Target, a 3H domain-containing protein from Clostridium: MRAKGENIIATPDGYSLIEKNNRYRDVIVTKHSNEDLKREMEIIVKYGGIIEDVIISHSVYGEITGSIMVKNLNDLNKFLERYNSNDTIPLSMLTNGIHMHIISSIDKESMELIKKELKDEGFLI

Starting binder, a 67-residue minibinder: SRRAELKAFLKSEEFRREFPELWRKVERLRRKMEDEKNATFDERVDYFLLQIKMVVWALAYLLRKNQ

Computed backbone of the complex, before any changes:
């Protein structure tokens, strides 16, 4: 089914809407030590990326998603302050260093710059 | 399954009794995130980090209890 005049695209699985806010959104999978978390997240926000979610997956406890919406360095510093407090559990203890992000960017070029630098640092898998 | 056992435990009165402060914090934040939809940035971050603590502590408790 197709609605004329709307952003609807027919696909093999059904119908999808073209995103309404014009941001390019993607899922990335990263692996790195806990000490590298700050640098990983800095790369994303450096190019104007928004870290919408952190997703961790474990065979026993399943999937935990944090909708944190880190939009800039100020947000990142606030997140890291809480994350590095004495009573938190580092992500690396749960995931062997692997986690996922849903990120968004203003355009595809910014997303590719994010991915390129993450790959150059050895964080992207 | 262990995953099902953990999920059942997290909903149980035993969990609330064993981890009362953690349960209260997570439940309050869950309401702000899911029901009221008015969580601040700090509350969104706290909810994520506390959910991790909750499942890790609950699993450790269950493993110790089975010894």
């Amino acid at each position: 089914m197709r609605a004329k005049g709307e952003n609807i695209i027919a696909t093999p699985d059904g119908y999808s809407l073209i995103e309404k806010n014009n941001r390019y959104r993607d899922v990335i999978v990263t692996k790195h030590s806990n000490e590298d978390l700050k640098r990983e997240m800095e790369i994303i926000v450096k190019y104007g990326g928004i870290i919408e979610d952190v997703i961790i997956s474990h065979s026993v406890y399943g999937e935990i998603t944090g909708s944190i919406m880190v939009k800039n360095l100020n947000d990142l510093n606030k997140f890291l302050e809480r994350y590095n407090s004495n009573d938190t559990i580092p992500l690396s203890m749960l995931t062997n260093g692997i986690h996922m992000h849903i990120i968004s960017s203003i355009d595809k070029e910014s997303m590719e710059l994010i991915k390129k630098e993450l790959k150059d640092e050895g964080f992207l898998i | 399954s262990r995953r099902a056992e953990l999920k059942a435990f997290l909903k149980s009165e035993e969990f609330r009794r064993e981890f009362p402060e953690l349960w209260r914090k997570v439940e309050r934040l869950r309401r702000k995130m899911e029901d009221e939809k008015n969580a601040t940035f700090d509350e969104r971050v706290d909810y994520f980090l506390l959910q991790i603590k909750m499942v890790v502590w609950a699993l450790a408790y269950l493993l110790r209890k089975n010894q």

The site combined target strands (V54, I56, I64 to S67), helices (D75 to Y83, L91, L94) and adjoining loops. Binder helix 4 made most of the contacts: F41 sat against target V70, D75 and K78, F48 and I52 covered hydrophobic strand residues, and D42 and D46 paired with target R82. Binder helix 1 reached the target's V60/Y61 loop. All complexes here were modeled, so structures and binding outcomes are predictions, not measurements.

## Design 1: V45Q, K53I, W57Y

V to Q at position 45, K to I at 53 and W to Y at 57 were together predicted to diminish binding sharply. Binder Q45 gained a hydrogen bond to the target I68 backbone but put a polar group beside target F79. I53 gave up lysine's salt bridge and hydrogen bond with target D87, while Y57 met target T88. No single mutation could be blamed.

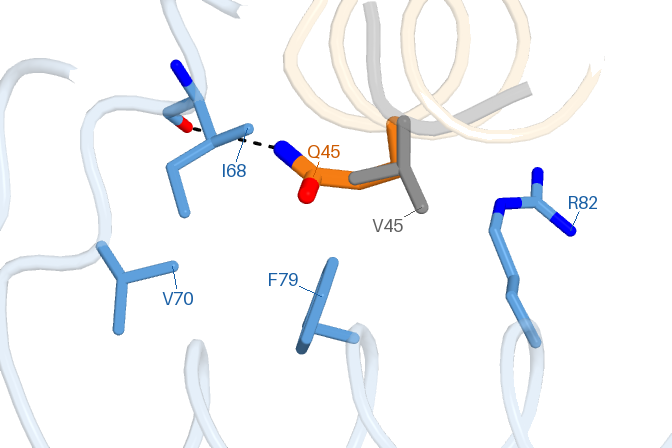
V45Q near target I68, V70, F79 and R82, with the old side chain gray, the new one orange and target residues blue. Throughout, dashed lines are the polar contacts of just the one model drawn; the text follows the consensus of the predictions, so the two can differ.

## Design 2: R44Y

R to Y at position 44 was predicted to diminish binding. The arginine had hydrogen-bonded to the backbone of target S67 and I68. Tyrosine bonded to S67 and leaned on target Y15 and I68, but probably could not replace arginine's flexible reach and multiple hydrogen-bond donors. The starting binder stayed ahead.

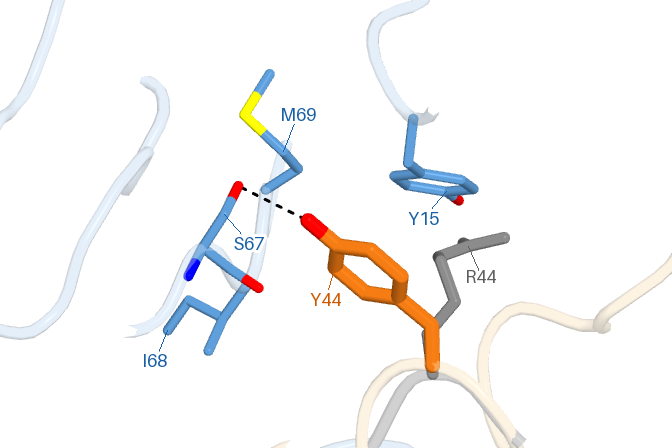
R44Y near target Y15, S67, I68 and M69, with the old binder laid onto the new pose.

## Design 3: D42M

A boost in binding was predicted for D to M at position 42. The binder lost one salt bridge to target R82, but methionine lay against both K78 and R82. Their long hydrocarbon stems plausibly suited a nonpolar neighbor, and binder D46 still supplied a countercharge. This became the best design so far.

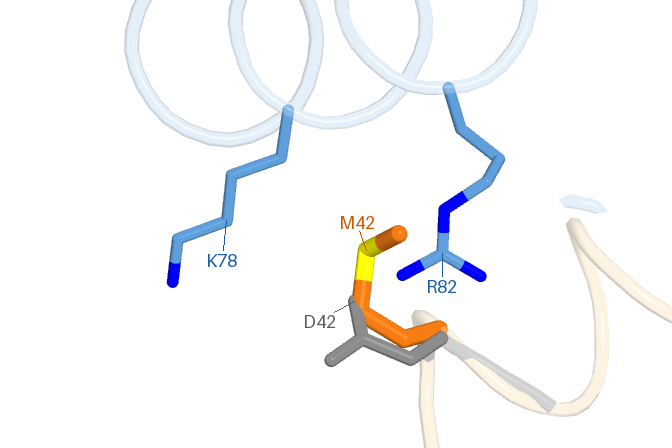
D42M beside target K78 and R82.

## Design 4: M42D, K53R, W57K

Changing M back to D at position 42, with K to R at 53 and W to K at 57, was predicted to diminish binding. Binder D42 and R53 formed salt bridges with target R82 and D87, respectively, but position 42 lost target K78, and K57 found no lasting partner. Undoing the methionine may account for the drop.

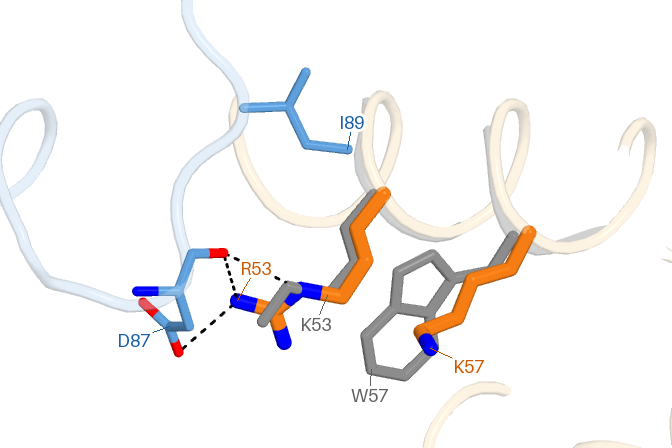
K53R and W57K near target D87 and I89.

## Design 5: R44L, V45N

Predicted binding diminished steeply with R to L at position 44 and V to N at 45. Leucine touched target S67 and M69, but its side chain could not make arginine's hydrogen bonds. Asparagine bonded to the target I68 backbone while losing valine's packing with I68 and R82. As in design 1, an amide at 45 accompanied a large loss.

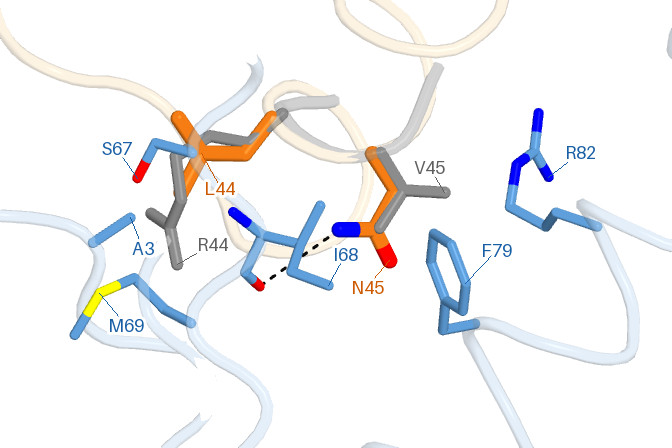
R44L and V45N near target S67, I68, M69, F79 and R82.

## Design 6: L49M, V55S

L to M at position 49 plus V to S at 55 was predicted to diminish binding. Binder M49 traded target R82 for F79, keeping Y83 and T88. The smaller, polar S55 retained target Y61 but lost I64, possibly leaving that hydrophobic patch less well covered.

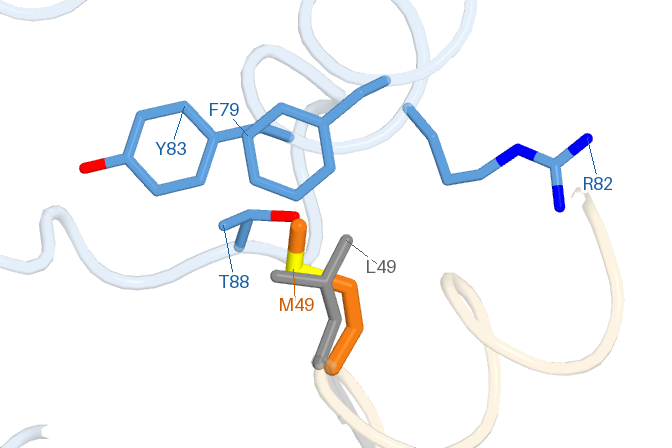
L49M among target F79, R82, Y83 and T88.

## Design 7: K7I, Q51R

K to I at position 7 and Q to R at 51 were predicted to boost binding. Binder K7 had lacked a consistent partner, whereas isoleucine rested against target Y61. Q51 had only grazed the target, but the longer arginine lay along I64 and hydrogen-bonded to the T65 backbone. Either could have helped, and both were carried forward.

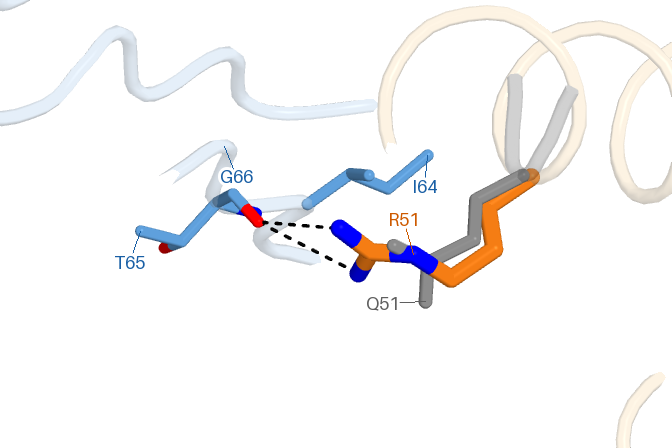
Q51R beside target I64, T65 and G66.

## Design 8: K25E, M33E, L59D

Three acidic mutations, K to E at position 25, M to E at 33 and L to D at 59, were predicted to boost binding. Binder position 59 switched from target V60 to H58, a plausible polar partner for aspartate. E25 stayed off the interface and E33 only brushed target S67. Since binder I52 and K53 also lost contacts, the gain was not clearly explained. This became the best design so far.

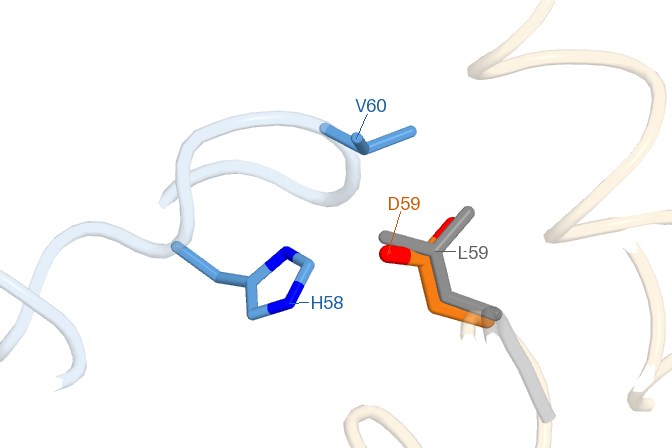
L59D near target H58 and V60.

## Design 9: E33S, K53E

E to S at position 33 with K to E at 53 left predicted binding about the same. Both binder positions were by now peripheral: S33 lost a faint contact with target S67, and position 53 went from skimming target D87 to skimming N86 and T88. That may explain why a charge reversal was tolerated. Neither mutation was kept.

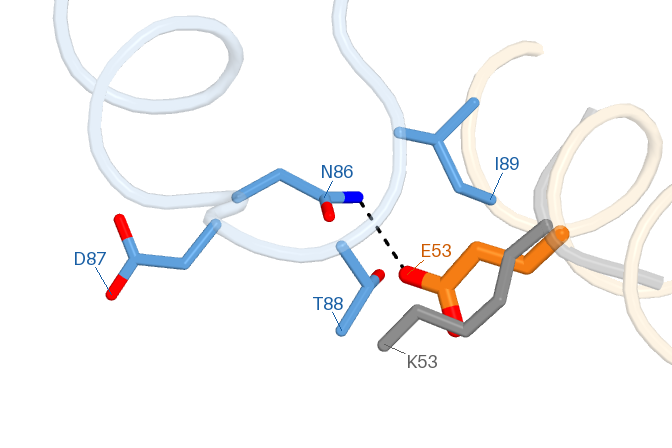
K53E near target N86, D87, T88 and I89.

## Design 10: R2M, F48A, D59E

R to M at position 2, F to A at 48 and D to E at 59 were predicted to diminish binding severely. The binder could not be placed reliably, so its new contacts were unknown. Losing the F48 ring, which had covered target V54 and I64 to G66, was a likely cause, though the partners of target V60 and H58 changed too.

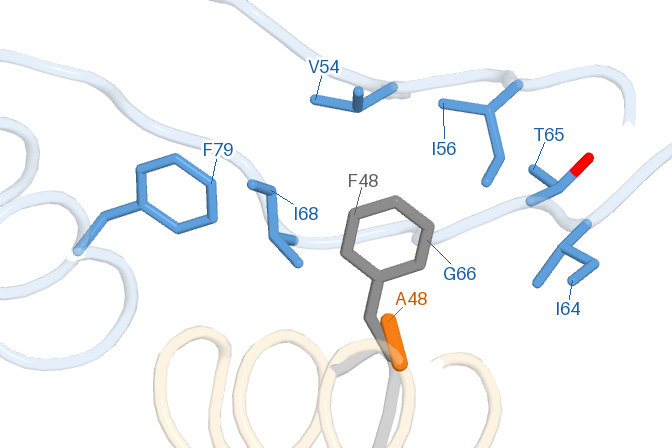
F48A near target V54, I64, T65 and G66, with the variant laid onto the earlier design's pose.

## Design 11: F41D

On its own, F to D at position 41 was predicted to diminish binding greatly. The ring had nestled against target I68, V70 and D75, while aspartate held no lasting contact. A short acid was presumably a poor match for two hydrophobic side chains and another acid. New contacts by binder V56 and W57 did not compensate.

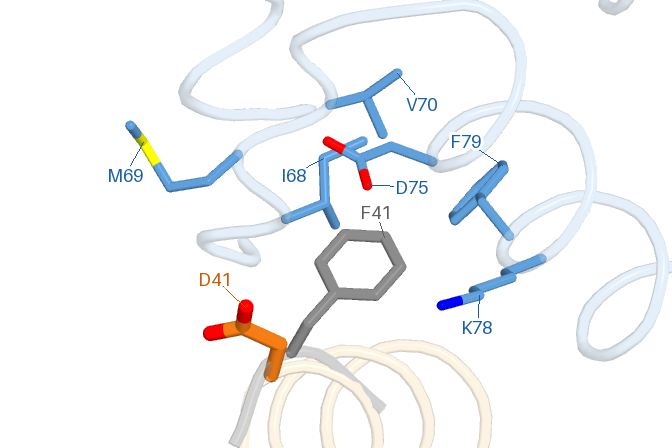
F41D near target I68, V70, D75 and K78.

## Design 12: L6V, F41L

Binding was predicted to diminish markedly with L to V at position 6 and F to L at 41, and the modeled placement became uncertain. Both mutations shrank hydrophobic binder side chains, one facing target V60 and Y61, the other I68 and V70. Size or shape may therefore have mattered at one or both.

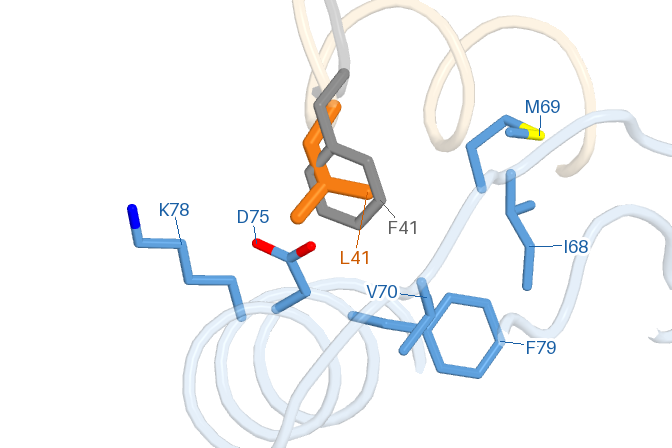
F41L near target I68, V70, D75 and K78.

## Design 13: R3M, R44V, R51K

R to M at position 3, R to V at 44 and R to K at 51 were predicted to diminish binding heavily. No dependable complex emerged. These binder arginines had all hydrogen-bonded to target backbone: R3 at Y61, R44 at S67 and I68, and R51 at T65. Of the replacements, only lysine had a side chain able to donate such bonds.

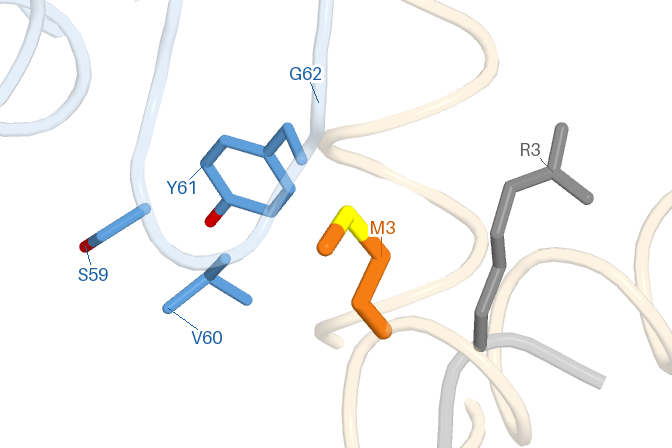
R3M beside target S59, V60, Y61 and G62.

## Design 14: R2N

Predicted binding was essentially unchanged by R to N at position 2. The binder's contact with target V60 faded, but R3 and L6 also covered that residue, perhaps making R2 dispensable. The best design so far was retained.

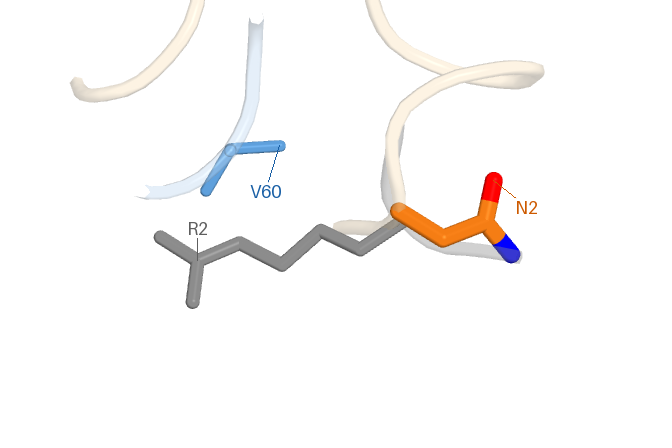
R2N beside target V60.

## Design 15: L6E, D46N, D59A

L to E at position 6, D to N at 46 and D to A at 59 were predicted to diminish binding strongly, with no trustworthy placement. The mutations put a charge where binder L6 had met target V60 and Y61, neutralized the partner of target R82, and trimmed the side chain facing target H58. Their effects could not be separated.

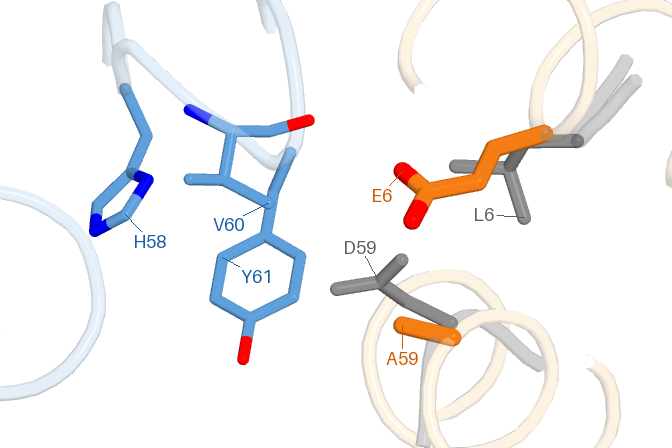
L6E and D59A near target H58, V60 and Y61.

## Design 16: D46P, F48L

D to P at position 46 with F to L at 48 was predicted to diminish binding drastically, again leaving the docking unresolved. Proline removed the charge that paired with target R82 and may have distorted binder helix 4. Leucine offered less surface than phenylalanine to target V54 and I64 to G66.

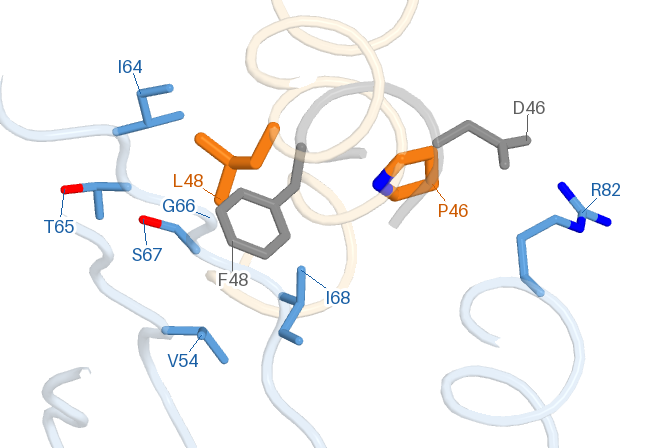
F48L and D46P near target V54, I64, G66 and R82, with the variant laid onto the earlier design's pose.

## The final binder

Design 8 was the overall best: SRRAELIAFLKSEEFRREFPELWREVERLRRKEEDEKNATFMERVDYFLLRIKMVVWADAYLLRKNQ

It carried K7I, K25E, M33E, D42M, Q51R and L59D, had a confidently modeled interface, and was predicted to bind far better than the start.

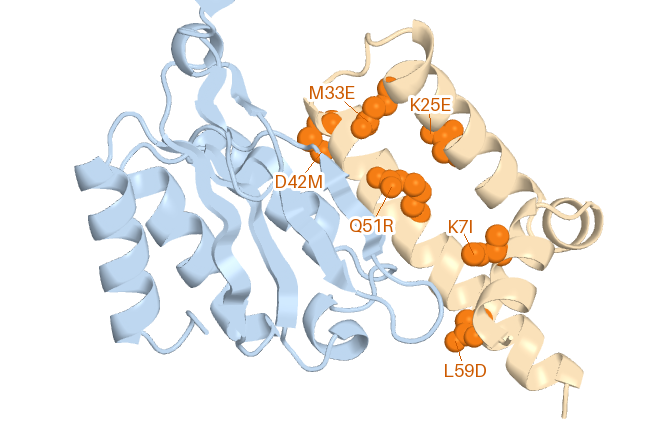
The final complex, with the target pale blue, the binder pale orange and side chains that differ from the start as orange spheres.

The predictions favored a largely hydrophobic face on binder helix 4. Single mutations supported phenylalanine at 41 against target I68 and V70, methionine at 42 along target K78 and R82, and arginine at 44 for the target S67/I68 backbone.

Combined mutations gave less direct support for an aromatic ring at binder 48, nonpolar residues at 45, 49 and 55, and an acid at 46 for target R82. They also favored L6 and I7 against target Y61, arginines at 3 and 51 for target backbone, and D59 beside target H58. Binder I52 and V56 completed the hydrophobic face but were never varied, while positions 2, 33 and 53 appeared tolerant in the later designs.

The predictions argued against shrinking the two phenylalanines, putting polar groups on the hydrophobic face, removing the arginines that bonded to target backbone, or placing proline within helix 4.